Client: What surface does this antibody Fv cover on its target, a gammaproteobacterial (S)-ureidoglycine aminohydrolase cupin domain-containing protein?

Target: MNDQGILLERNPSPMKLEVMGVENWGIWKKEKSTFPWTYNQQETCYITRGRFIVTPEGGEPMEFRRGDLITFPEGMKCTWEIIEDVEKYYDFQ

Starting Fv: VH: QVQLVQSGAEVKKPGASVKVSCKAFGYTFTNYVMHWVRQAPGQGLEWVGWINLYRGYTNYAQKFQGRVTMTRDTSISTAYMELSRLRSDDTAVYYCARSSYMIPEFDIWGQGTMVTVSS VL: DIQMTQSPSSVSASVGDRVTIACRASESVTWFLNWYQQRPGKAPQLLIYAASNLQSGVPSRFSGSGSGTDFTLTINSLQPEDFATYYCQQVYKSPVTFGGGTKLEIK

Here is the predicted structure of the unmutated complex.
């Protein structure tokens, strides 16, 4: 967990992804772009393709890529920069 | 006291079904996965499947596919395993075991439920 | 499916001995390997998780080592209560599989 409350696990085991039910989550795709975002709910997501940077408001940029399991905290305001087209599974809490 | 308490022993005839319950105490039920593992008399441990207690997703070992159904009732913190079309080689002790999403490690097991299938 | 092979299937030892049990996976499970103790008539109890981590409440005479395909459970200074059957378990991917067990008997 970084100073902004982001949790990152790189390359979780196939079993972990299975028991979390990742294959049944929502699917999101986005091409190369830059946009602001606000997390009104906590989001857990698993990245299946691409690379991107999330820069929290007042925080440091953090890079993510394929194989990352990420939890973004409720209330975080940030900027997304998609470097390579992203595909992810996501689930809100 | 974190524990899992299972329903009592069952004696069944071939072709019948059995439904075993597993009630959780002392922790937040939906934060874990429930696994079912069986052990035939004098034999080793055999995994049957899991249920994600939060969302209800399931995964079954191939040999049980089509005969097993895992469900849960979150209002009473109880998981269930139903096995149908029973045959004599289904005779075993059936355990529920919780796991975290991390490893996962099966850190708490129920006491076991003996299911005997005999003609 | 990942097959788990335990050896030996049984071992006789005396109180105070050091006992080593091996577990081999048919393909890499990295460090997603757990060890359980099962006393006669009882449910299994977790001893070691993630290859080498001692579960809370388990005596320090138990230890685990290995990664990939080859794993070892070691019991230093065997005690009478250690008479049981021991199982390894891979939790890398479905289906979850166990080793065949190792029955530890007191001489």

Consultant: Mainly a largely helical stretch from S13 to N24, plus D91 on a strand. Target residues have no prefix; H: and L: mark the binder's heavy and light chains, each numbered sequentially. All structures and binding outcomes are computed, not measured. Each mutant is compared with the parent, the best design so far.

Client: H:Y57 in CDR-H2 rests against G21 and N24. What does H:Y57→F do?

Consultant: It is predicted to impair binding. No reliable pose emerges, but only the hydroxyl is removed, which suggests that group matters.

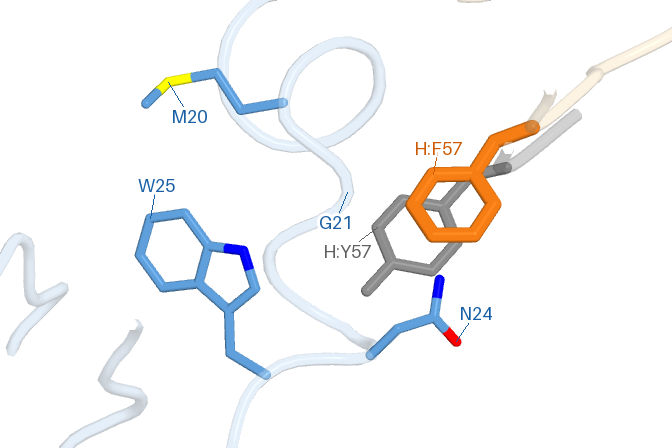
H:Y57→F near G21 and N24, with the old side chain gray, the new one orange and target residues blue. Dashes in these pictures mark polar contacts in a single prediction; the text goes by what most predictions agree on, which may be fewer bonds.

Client: H:R55 forms a salt bridge with D91. L:Y92 touches S13 and P14 and bonds backbone-to-backbone with M15, while L:K93 touches P14. What about H:R55→H/L:Y92→F/L:K93→L?

Consultant: This mutant scores below the parent and has no dependable pose. Shorter, mostly neutral histidine may lose the salt bridge, though the replacements cannot be separated.

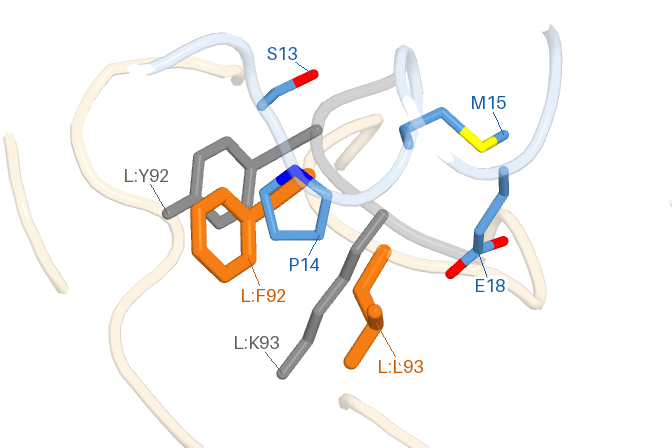
L:Y92→F/L:K93→L beside S13, P14 and M15.

Client: L:S94 in CDR-L3 hydrogen-bonds to E18. How does H:R55→K/H:Y57→S/L:S94→L fare?

Consultant: It is predicted to bind far worse. Its contacts are uncertain, but leucine cannot make serine's side-chain bond, and losing the tyrosine ring may add to the cost.

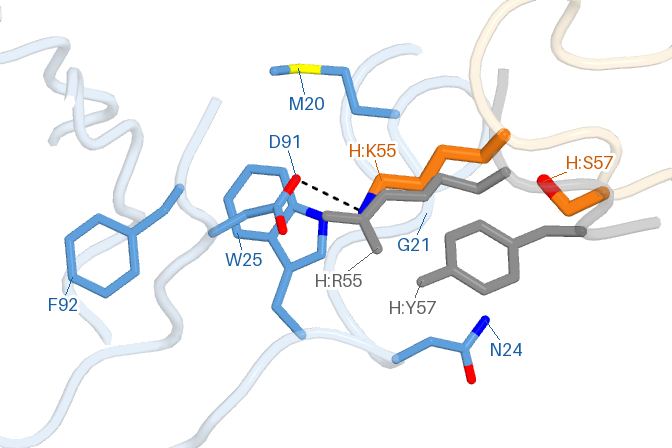
H:R55→K/H:Y57→S with G21, N24 and D91.

Client: And H:N52→K, where asparagine hydrogen-bonds to the V19 backbone?

Consultant: That is predicted to be severely damaging. Without a trustworthy pose, I can only infer that lysine is too long to reproduce the bond.

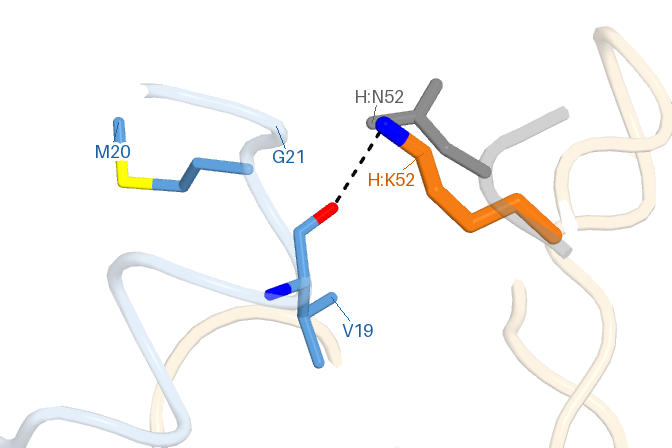
H:N52→K near V19, M20 and G21.

Client: L:L33→V/L:K93→E/L:S94→T alters a residue with no stable contact and those meeting P14 and E18. What happens?

Consultant: It scores below the parent. The pose is unresolved; possibly the new acid is unwelcome near E18, or threonine's methyl crowds the hydrogen bond.

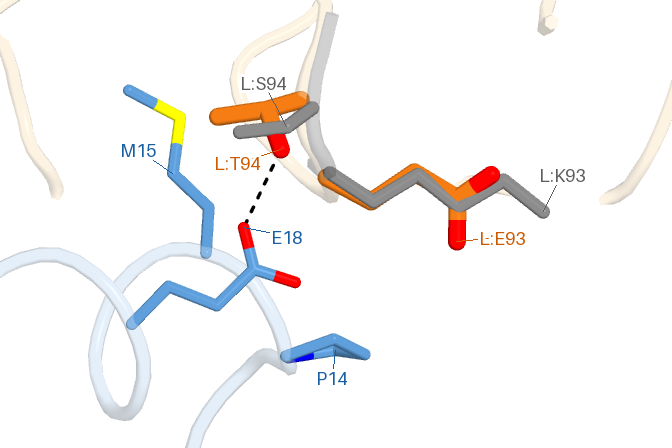
L:K93→E/L:S94→T beside P14, M15 and E18.

Client: H:V33 lies against V19, and H:P104 against M15. What of H:V33→K/H:Y57→R/H:P104→S?

Consultant: Binding is predicted to be much worse. No clear pose results, but charged and polar groups probably suit these greasy contacts poorly.

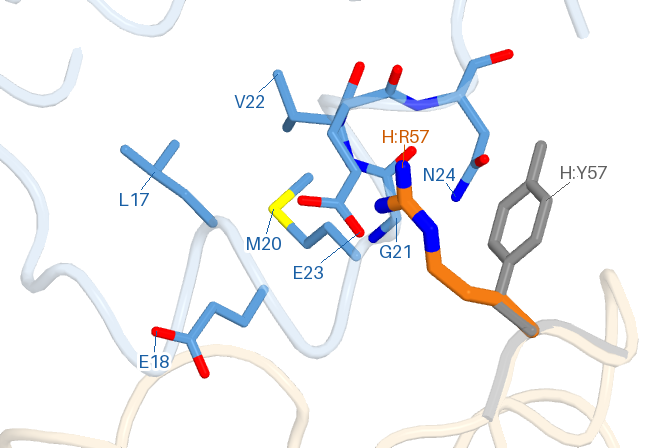
H:Y57→R near G21 and N24, with the mutant laid onto the parent's pose.

Client: H:M102 in CDR-H3 only grazes K16. What does H:M102→D give?

Consultant: It is predicted to improve binding greatly and becomes the parent. Aspartate forms a salt bridge with K16, which seems to outweigh the nearby like charge of E9.

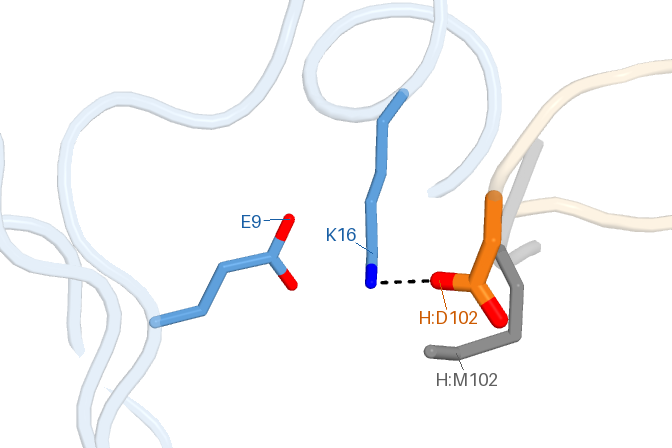
H:M102→D with E9 and K16.

Client: H:Y57 now contacts M20 too, H:Y101 covers V19 and M20, and L:V91 brushes M15. How about H:Y57→I/H:Y101→A/L:V91→Y?

Consultant: The combination is predicted to impair binding. All three new side chains make only glancing contacts, so the added tyrosine apparently fails to replace the packing of the two removed.

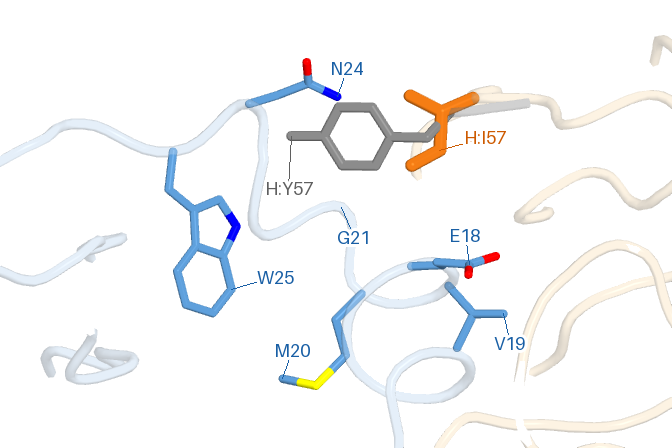
H:Y57→I among E18, V19, G21 and N24.

Client: H:W50 leans on E18 and V19. What about H:W50→S/H:R55→E/H:Y101→N?

Consultant: It scores far below the parent, with no reliable pose. Plausibly, removing two rings uncovers V19 while glutamate repels D91.

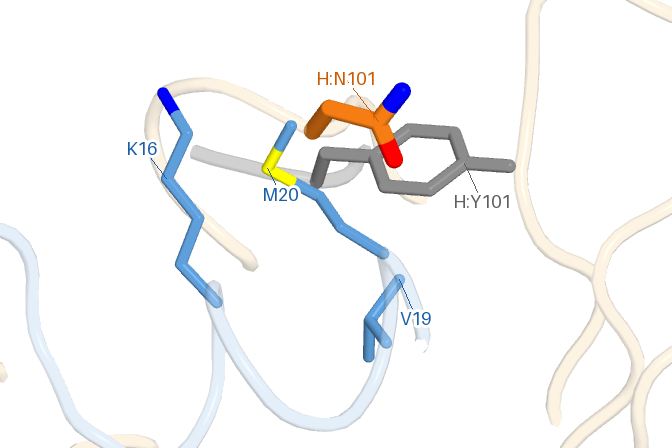
H:Y101→N near K16, V19 and M20.

Client: H:Y54→N/H:S99→H/H:E105→A replaces residues with no consistent target contact. What is the result?

Consultant: It is predicted to bind better, and all three replacements enter the parent. Of these, only H:H99 reaches the target, nestling against M15 and V19. H:Y101 gains a backbone hydrogen bond to K16, H:P104 leaves M15, and H:D102 loses both its K16 bridge and its proximity to E9. The histidine's packing may explain the gain, but no mutant isolates it.

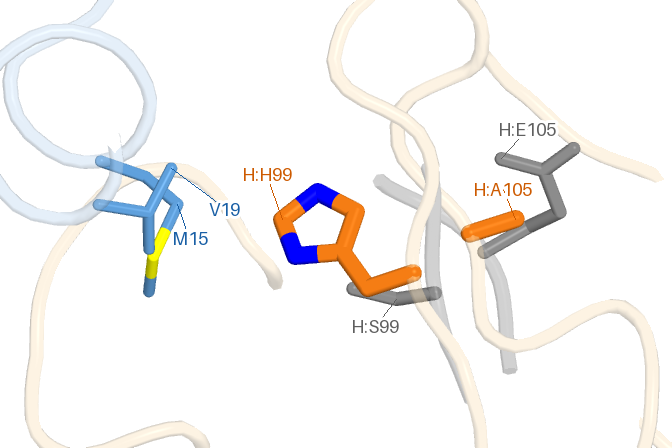
H:S99→H/H:E105→A with M15 and V19.

Client: L:S94 now holds E18 through backbone and side-chain hydrogen bonds. What does L:S94→R do?

Consultant: It is predicted to be very damaging. Arginine lies along E18 and forms a salt bridge, and L:V96 meets M15, but H:H99 loses M15 and V19. The extra bulk probably shifts the helix in the binding site.

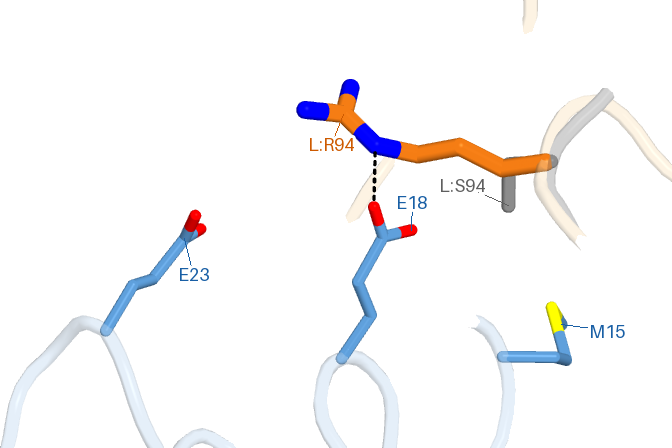
L:S94→R near M15, E18 and E23.

Client: And L:F32→Y, where a CDR-L1 ring sits against S13?

Consultant: It is predicted to be tolerated, scoring about level, so the parent stays. Tyrosine keeps that contact, and its hydroxyl appears to add nothing.

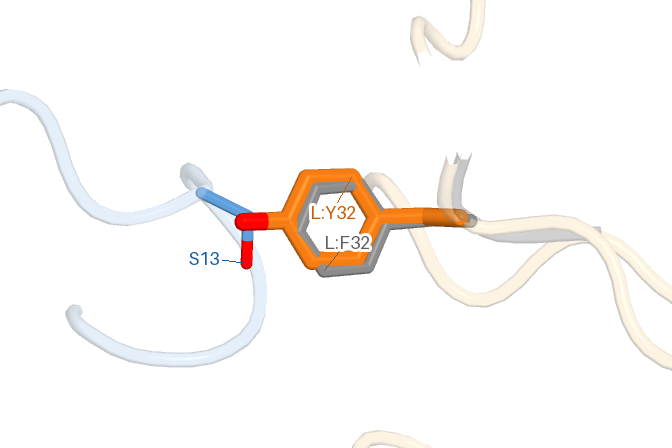
L:F32→Y beside S13.

Client: H:R55→A/H:Y57→H/L:S94→N changes the partners of D91, G21, N24 and E18. How does it compare?

Consultant: It scores far below the parent. H:H57 touches G21 and bonds to the E18 and V19 backbones, L:N94 and H:N59 bond to E18, and the light chain gains packing on S13 and M15. However, the D91 bridge, the L:S94 backbone bond and the H:H99 contact with V19 disappear, and those losses presumably dominate.

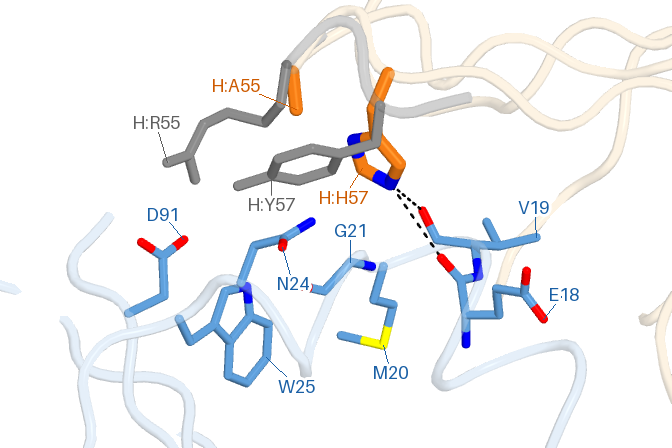
H:R55→A/H:Y57→H with E18, V19, G21 and D91.

Client: What about H:Y57→Q/H:Y101→W/H:D102→Q, replacing two tyrosines on the helical stretch and the now unpaired aspartate?

Consultant: That mutant is predicted to bind worse. H:Q57 merely skims V19, H:W101 covers M15, K16 and V19 but not M20, and H:Q102 stays unengaged. H:N52 gains packing on V19, while H:H99 loses it and H:R55 releases D91. These lost contacts may be responsible.

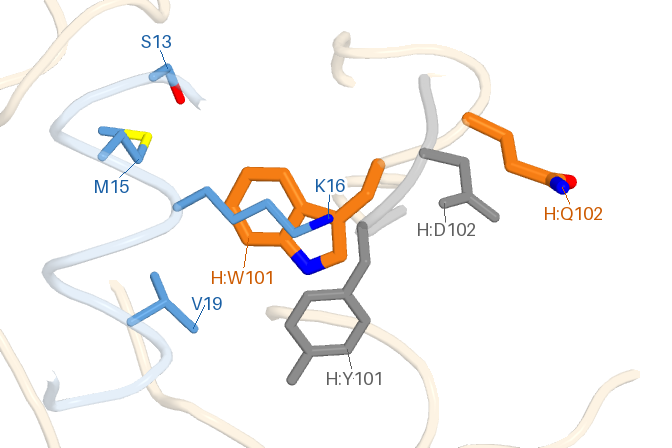
H:Y101→W/H:D102→Q near M15, K16 and V19, with the parent laid onto the mutant's pose.

Client: What happens with H:W50→R, at the ring against E18 and V19?

Consultant: It is predicted to impair binding sharply. Arginine forms a salt bridge with E18 and still touches V19, yet H:H99 comes off M15 and V19. The broad tryptophan ring probably helps seat the helix.

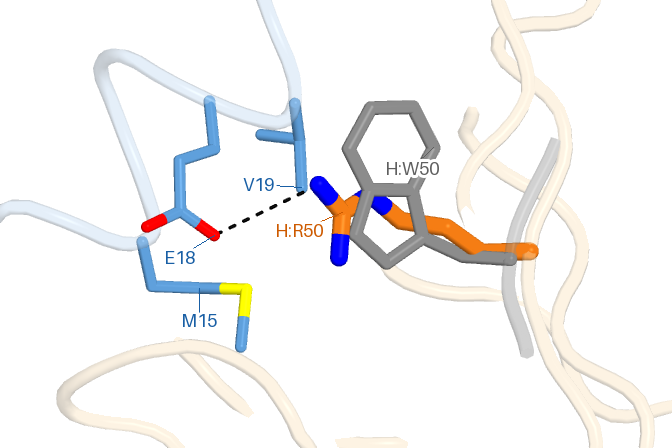
H:W50→R with M15, E18 and V19.

Client: And H:N59→S, at a position without lasting target contact?

Consultant: It scores about the same, and the parent is kept. Serine makes no stable contact either, which likely explains why.

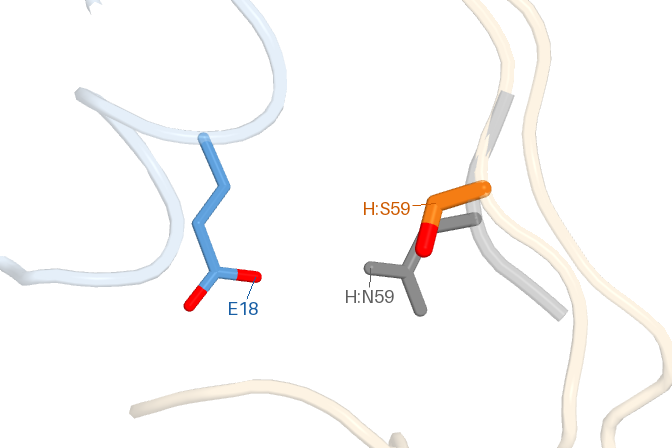
H:N59→S near E18.

Client: Which design ranks highest, and what does this target want?

Consultant: The best carries H:Y54→N/H:S99→H/H:M102→D/H:E105→A. It is predicted to bind far better than the start, with moderate confidence in the modelled interface.

Final Fv: VH: QVQLVQSGAEVKKPGASVKVSCKAFGYTFTNYVMHWVRQAPGQGLEWVGWINLNRGYTNYAQKFQGRVTMTRDTSISTAYMELSRLRSDDTAVYYCARHSYDIPAFDIWGQGTMVTVSS VL: DIQMTQSPSSVSASVGDRVTIACRASESVTWFLNWYQQRPGKAPQLLIYAASNLQSGVPSRFSGSGSGTDFTLTINSLQPEDFATYYCQQVYKSPVTFGGGTKLEIK

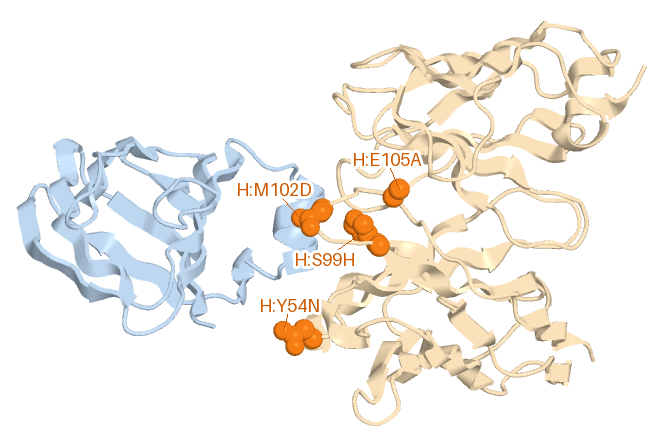
The final complex, with the target pale blue, the binder pale orange and side chains differing from the start as orange spheres.

Consultant: The predictions favor nonpolar and aromatic packing around M15, V19 and M20, supplied by H:V33, H:W50, H:Y101 and probably H:H99. They favor tyrosine at H:57 against G21 and N24, compact hydrogen-bonding residues at H:N52 and L:S94, and either phenylalanine or tyrosine at L:32. H:R55 opposite D91, and L:Y92 and L:K93 on P14, look worth keeping, though they are replaced only in combinations. Aspartate at H:102 is predicted to be advantageous over methionine, although its K16 bridge is absent from the final model.

Avoid long, positive side chains at H:50, H:52 and L:94, and avoid stripping rings from the helix. Even a new salt bridge to E18 scores poorly when packing on M15 and V19 is lost with it.